# Substitutions in a minibinder against the ribonuclease VapC

The target is the bacterial ribonuclease VapC.

Target sequence: MSYLIDTDIIIYSIKGNSTVHDNFSRNEKIPKSISVITYGELLSGAKKSQNPARNLAVVYRIRELFPVIDVDRAVIETFSDLKARGQRTGSVVDDMDLLIAATALTYNLTLVTNNIKHFQKIEGLKIENWSKP

Starting binder sequence: DKAKIRLFRQMLNILKLLKNAVEAQAERIKRKAKAGEEGGEEEVTEDDFEILEEKAKEFADALKKIRDAVKELKDLKGNPEFRALLKELFDFLN

In silico complex, binder last:
């Protein structure tokens, strides 16, 4: 069992959400990683913020805590399968969320997110919501 | 010592991640091979095997790195936290 932590859960953790912190503690020994897409979202948010230097330091600390998984050819192959399926079924999931889901599927990870509605339609994707007990 | 133990923990996490990727790609190839035999539209391609080989090489390289780290960090074998990480590594490999 290993986790891919989505952007919203990282932000809840930074803001001191006690439920998210409890879930991190409960799962302390289980491997956790982030997608390069999540890393990019954290960087973008920090660069747009009122205090970029401070917020970038936080993002760089997160990078040291969690391996950042790149979008490589294996992830792209999974992404293309998901995107083709979604186009045939009329499912609307944006490309950035599909890339995160593809990363989780390629590495057989459980996605941790509060954004259940975006991801629940993706076949085979294991999901947990750490913003809830 | 704390920084070295954290780095070792990270190396172990990466090793587990890469094993998952190898297994997931192998299962993808099995699924595609089965679908092809049943007349499905999916077929195993050369890229599928190249991706598997690439992930297997990444795993082998990570395993070599953590093996070298075990040798380099032998002074920490008295540290309970490091011993717990070594146990995790050996359990993972078995």
């Amino acid at each position: 069992m290993s986790y891919l932590i989505d952007t919203d859960i990282i932000i809840y953790s930074i803001k001191g959400n006690s439920t998210v912190h409890d879930n991190f503690s409960r799962n302390e020994k289980i491997p956790k990683s982030i997608s390069v897409i999540t890393y990019g979202e954290l960087l973008s948010g920090a660069k747009k913020s009122q205090n970029p230097a401070r917020n970038l330091a936080v993002v760089y600390r997160i990078r040291e805590l969690f391996p950042v998984i790149d979008v490589d050819r294996a992830v792209i192959e999974t992404f293309s399968d998901l995107k083709a399926r979604g186009q045939r079924t009329g499912s609307v999931v944006d490309d950035m969320d599909l890339l995160i889901a593809a990363t989780a599927l390629t590495y057989n990870l459980t996605l941790v997110t509060n954004n259940i509605k975006h991801f629940q339609k993706i076949e085979g994707l294991k999901i947990e919501n750490w913003s809830k007990p | 010592d704390k920084a070295k133990i954290r780095l070792f923990r990270q190396m172990l996490n990466i090793l587990k991640l890469l094993k998952n990727a190898v297994e997931a790609q192998a299962e993808r190839i099995k699924r595609k091979a089965k679908a092809g035999e049943e007349g499905g539209e999916e077929e195993v391609t050369e890229d599928d095997f190249e991706i598997l080989e690439e992930k297997a090489k990444e795993f082998a390289d990570a395993l070599k790195k953590i093996r070298d780290a075990v040798k380099e960090l032998k002074d920490l074998k008295g540290n309970p936290e490091f011993r717990a990480l070594l146990k995790e590594l050996f359990d993972f490999l078995n």

All structures and effects on binding described here are computed, so they are plausible estimates rather than measurements.

1. E50->W leaves predicted binding about level with the starting design, which remains the running best. In the binder's second helix, E50 forms a salt bridge with target R73, whereas tryptophan rests against that arginine. Binder I51 gains contact with target E77, while binder N13 and R28 lose their packing against target P31 and E77, respectively. These changes may roughly cancel.

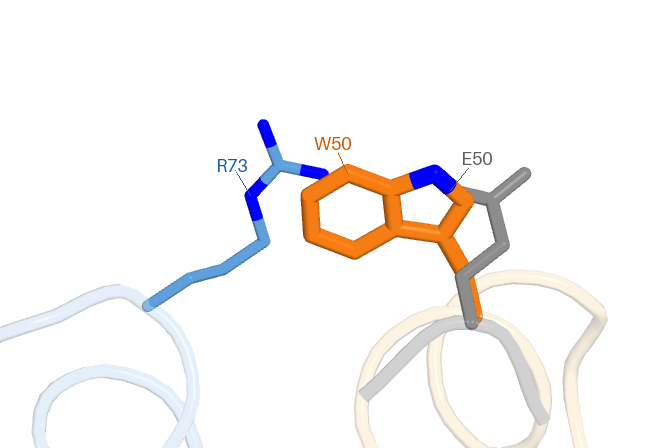
Binder E50->W beside target R73, with the old side chain in gray, the new one in orange and the target in blue. Here and below, any dashes link polar atoms that lie close in one sampled model; the description keeps to bonds found in a majority of the models.

2. E50->Q also makes little predicted difference and is not kept. Glutamine replaces the salt bridge to target R73 with a hydrogen bond. Together with the tryptophan result, this suggests that binder position 50 does not need a negative charge.

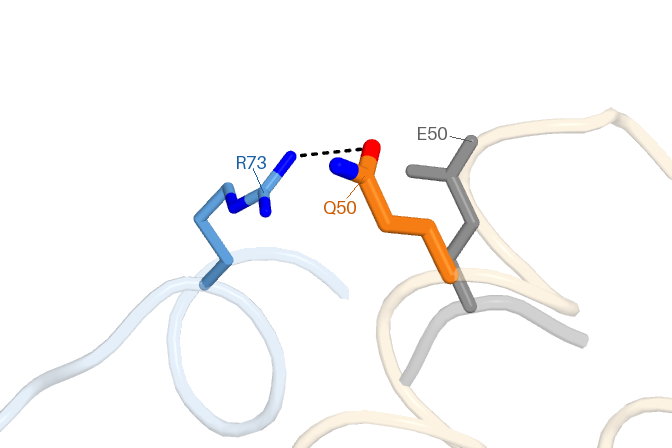
Binder E50->Q beside target R73.

3. With I51->K, the candidate is predicted to bind more weakly and is discarded. I51, in the binder's second helix, lies against target R73 and A74. The lysine variant cannot be placed reliably, so its contacts are unknown. A likely cause of the loss is that a positive charge replaces a nonpolar side chain next to an arginine.

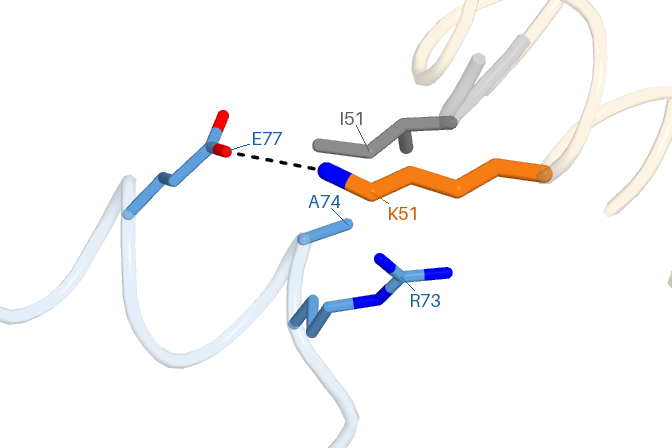
Binder I51->K with target R73, A74 and E77.

4. K55->H gives a predicted loss, and lysine stays. One turn further along the same helix, binder K55 forms a salt bridge with target D72 and a hydrogen bond with target Y107. The variant's binding geometry is uncertain, but histidine, being shorter and mostly uncharged, probably cannot reproduce these interactions.

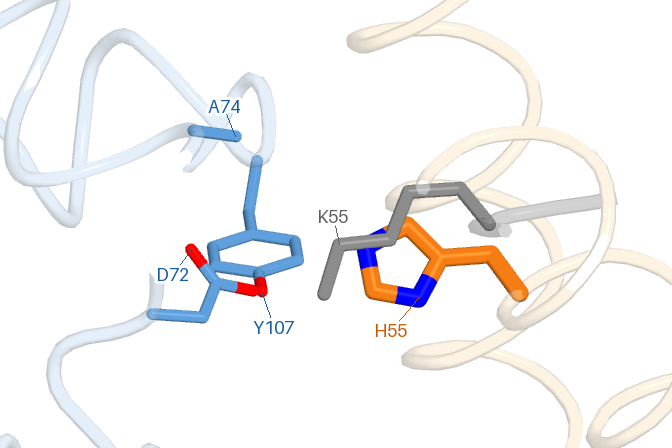
Binder K55->H with target D72, A74 and Y107.

5. A24->M brings a predicted gain and becomes the running best. Alanine, in the binder's first helix, only grazes target L105 and T106, while methionine settles against target T106 and N108, where a helix gives way to a loop. The longer, flexible side chain appears to fill space that alanine leaves open. The gain comes even though binder R28 loses its packing against target E77 and its salt bridge with target D81.

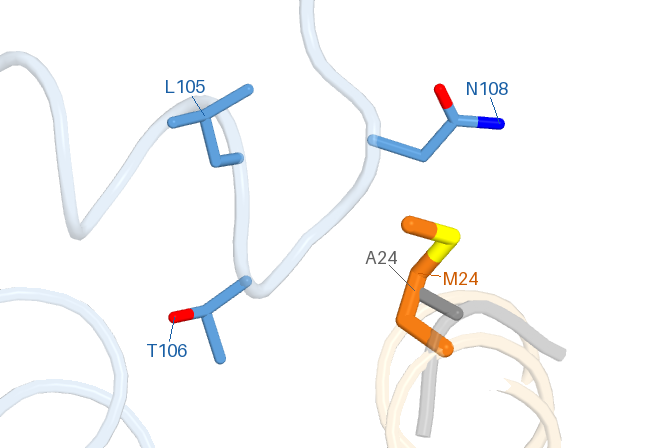
Binder A24->M with target L105, T106 and N108.

6. The N13->T candidate is predicted to bind more tightly, and the substitution is carried forward. Asparagine at this first-helix position contacts target P31, whereas threonine contacts target P67. Both prolines lie in loops, and threonine's methyl group may suit their nonpolar rings better than an amide does.

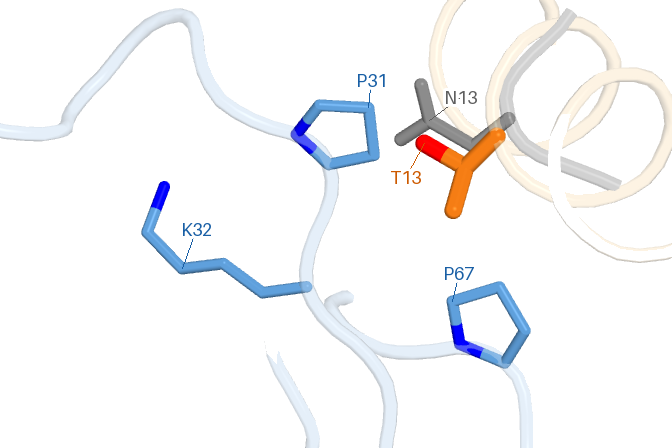
Binder N13->T with target P31, K32 and P67.

7. I14->T + K16->I + A84->E yields a predicted gain, and all three enter the running best. In the binder's first helix, T14 keeps only a faint version of the contact that I14 makes with target P67. Position 16 stays peripheral, with lysine brushing target P31 and isoleucine brushing target S2 and P31. In the third helix, E84 forms a salt bridge with target K29, where alanine has no lasting partner. That charge pair is a plausible contributor, but no substitution here is tested alone, so none can take the credit.

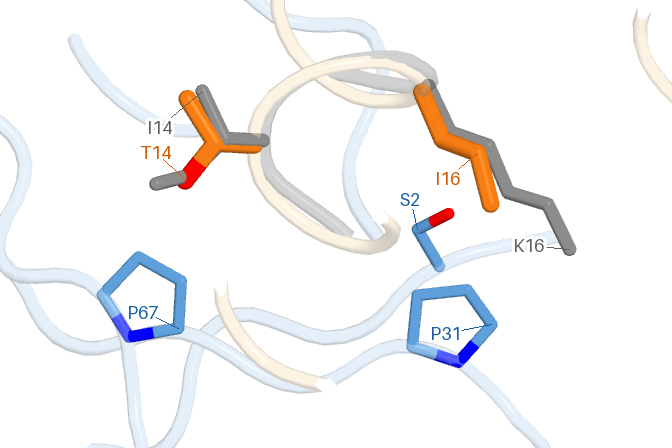
Binder I14->T + K16->I with target S2, P31 and P67.

8. D47->Y is predicted to be roughly neutral and is not adopted. Binder D47, in the second helix, sits near the similarly charged target E77. Tyrosine removes that pairing but finds no stable contact of its own, which suggests that relieving this repulsion is not enough to help.

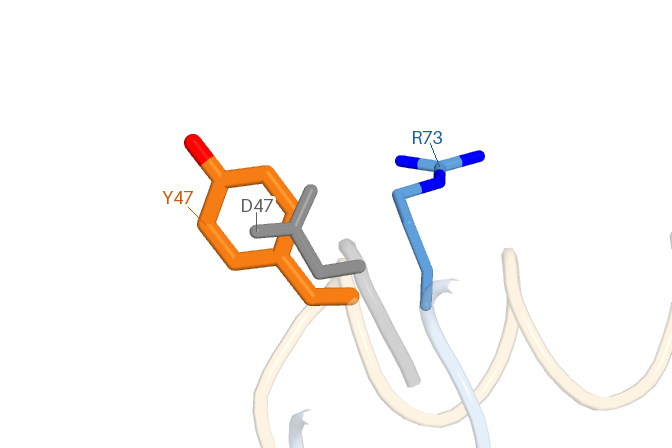
Binder D47->Y beside target R73.

9. T13->D causes a large predicted loss, so threonine is retained. In the running best, binder T13 lies against both target P31 and P67. Aspartate keeps only the P67 contact, and binder Q10 loses a hydrogen bond to the backbone of target R63. Unlike neutral asparagine or threonine, a carboxylate probably pays heavily for shedding water beside these prolines.

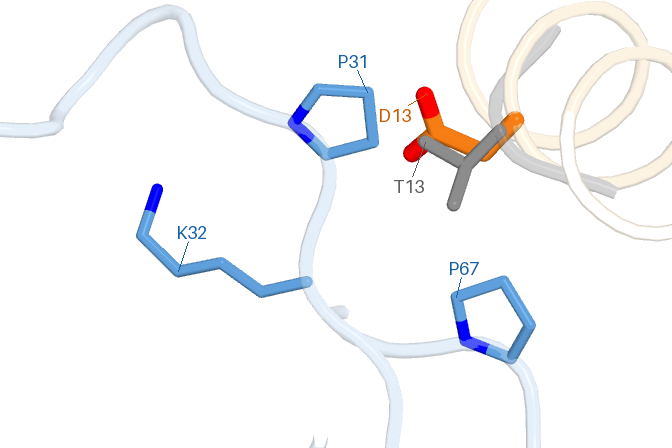
Binder T13->D with target P31, K32 and P67.

10. The candidate carrying M24->R is predicted to bind more weakly and is set aside. Arginine still lies against target N108 and adds hydrogen bonds to it and to the backbone of target L105, while binder N20 also gains contact with N108. Methionine's packing against target T106 is gone, however. The new bonds may not repay that loss and the cost of partly burying a charge.

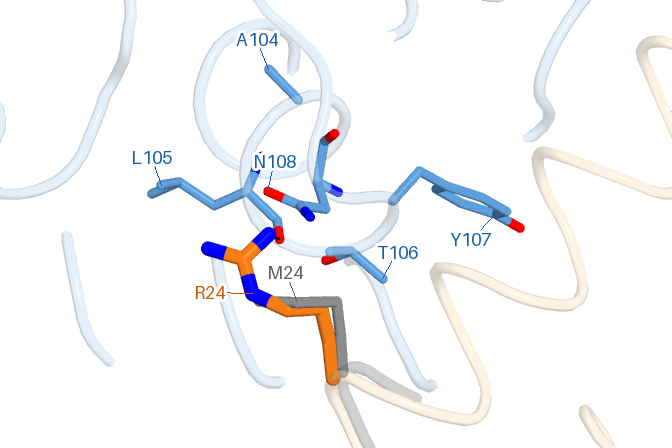
Binder M24->R with target A104, L105, T106, Y107 and N108.

11. R28->K produces no appreciable change in predicted binding, and arginine stays. In the running best, R28 of the binder's first helix donates a hydrogen bond to target T78, whereas lysine only skims target E77 and D81. That hydrogen bond therefore seems to contribute little.

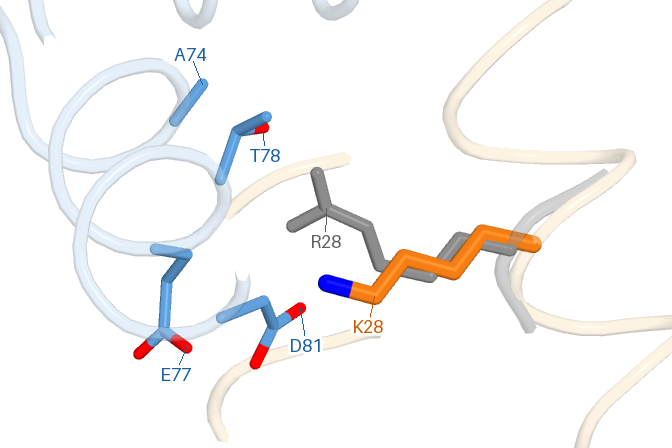
Binder R28->K with target A74, E77, T78 and D81.

12. I16->Y results in a predicted loss and is dropped. Binder I16 makes only glancing contact with target S2 and P31, and tyrosine sits more fully against P31. The contacts do not explain this outcome.

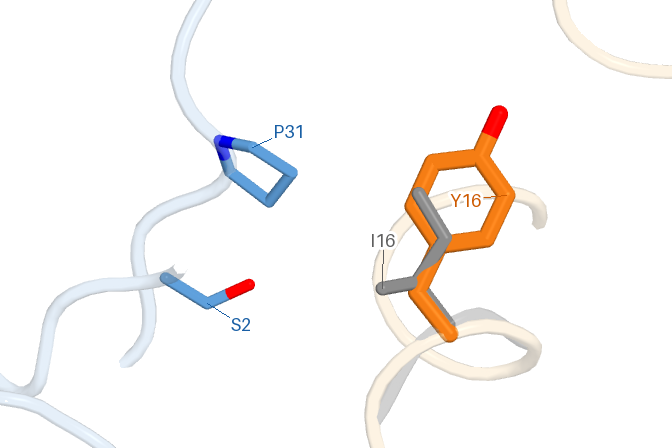
Binder I16->Y with target S2 and P31.

13. With Q10->L + L17->K + A21->N, the candidate is predicted to bind far more weakly, and the running best stands. Before these first-helix changes, binder Q10 bonds to the backbone of target R63 and touches target P67. Binder L17 nestles among target I69, Y107 and L109, and binder A21 meets target Y107. The variant has no dependable placement on the target. Putting lysine into that hydrophobic patch is a likely cause, though the effects of the three substitutions cannot be separated.

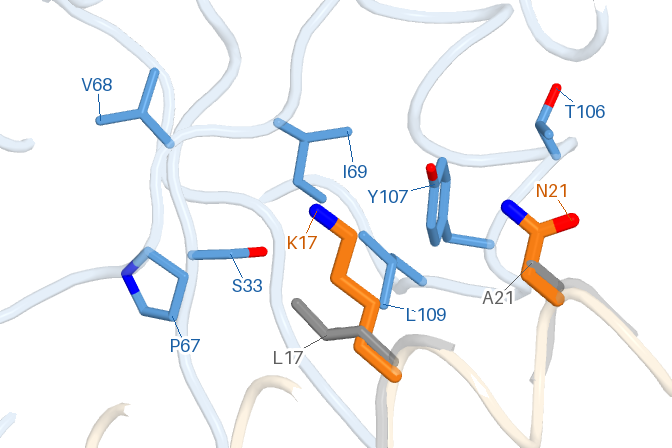
Binder L17->K + A21->N, overlaid on the earlier design's pose, with target residues including P67, I69, Y107 and L109.

14. Q10->Y gives a predicted gain and joins the running best. Tyrosine gives up glutamine's hydrogen bond to the backbone of target R63, but extends the packing from target P67 to E64 and F66 as well. Binder L17 also gains contact with target P67. A broad aromatic ring apparently serves this surface better than the backbone bond does.

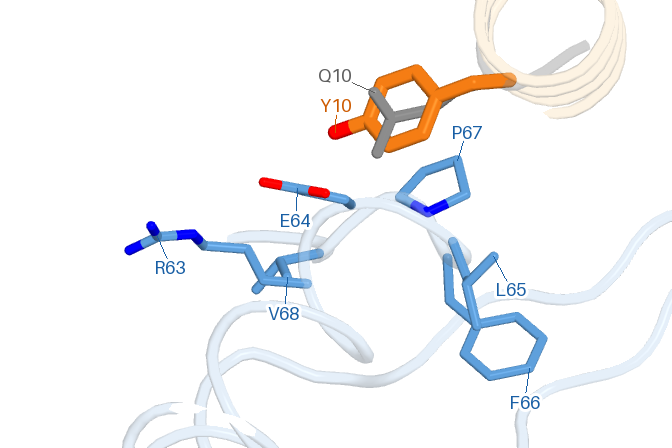
Binder Q10->Y with target R63, E64, L65, F66, P67 and V68.

15. After A35->S + K57->Q + E72->A, predicted binding is essentially unchanged, and none of the three is kept. Binder position 35 lies in the first helix, and positions 57 and 72 in the second. None engages the target consistently before or after substitution, which fits the neutral result.

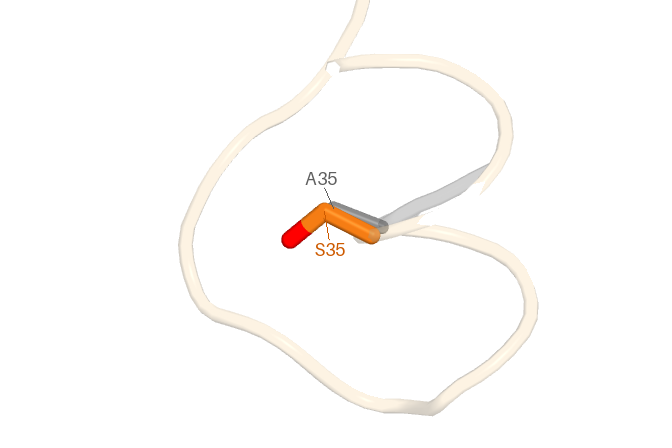
Binder A35->S, with no target residue close enough to be drawn.

16. K74->A has little predicted effect, leaving the running best in place. Neither side chain at this position in the binder's second helix holds a contact with the target. Elsewhere, binder E84 gains packing against target K29, while binder R6 loses both its contact with target L65 and its proximity to the positively charged target R61. These shifts may be minor or may offset one another.

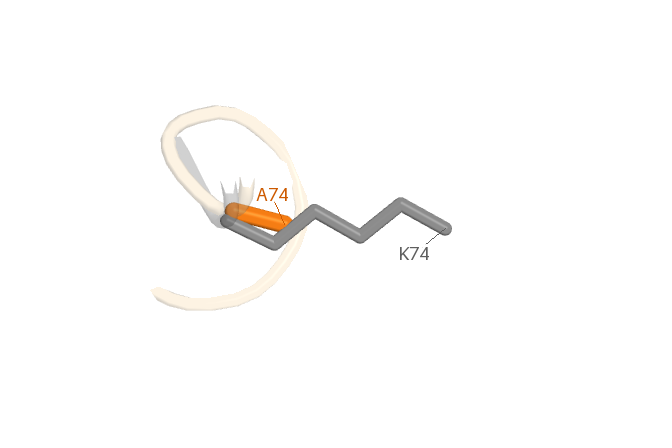
Binder K74->A, with no target residue near enough to show.

The best design overall is candidate 14, which carries Q10->Y + N13->T + I14->T + K16->I + A24->M + A84->E. It is predicted to bind far more tightly than the starting design, and its interface is modelled with confidence.

Final binder sequence: DKAKIRLFRYMLTTLILLKNAVEMQAERIKRKAKAGEEGGEEEVTEDDFEILEEKAKEFADALKKIRDAVKELKDLKGNPEFRELLKELFDFLN

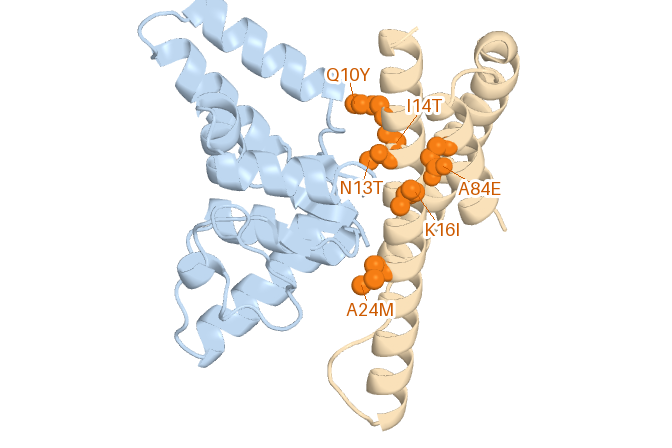
The final complex, with the target in pale blue, the binder in pale orange and the side chains that differ from the start as orange spheres.

The predictions favor a binder whose first helix presents a largely uncharged, closely fitting face to VapC. This face has an aromatic ring at binder position 10 against target E64, F66 and P67, and a small, neutral threonine at 13 against target P31 and P67. Methionine at binder position 24 reaches target T106 and N108. Binder L17 and A21 cover the hydrophobic patch around target Y107 and appear worth preserving, although neither is tested alone.

In the binder's second helix, the predictions favor nonpolar I51 against target R73 and A74, and positively charged K55 beside target D72 and Y107. Binder E84 adds a salt bridge to target K29, of uncertain individual value, while binder positions 28, 47 and 50 tolerate the replacements tried. The changes to avoid in the binder, on these predictions, are a negative charge at 13, a positive charge at 24 or 51 and probably at 17, tyrosine at 16, and histidine at 55.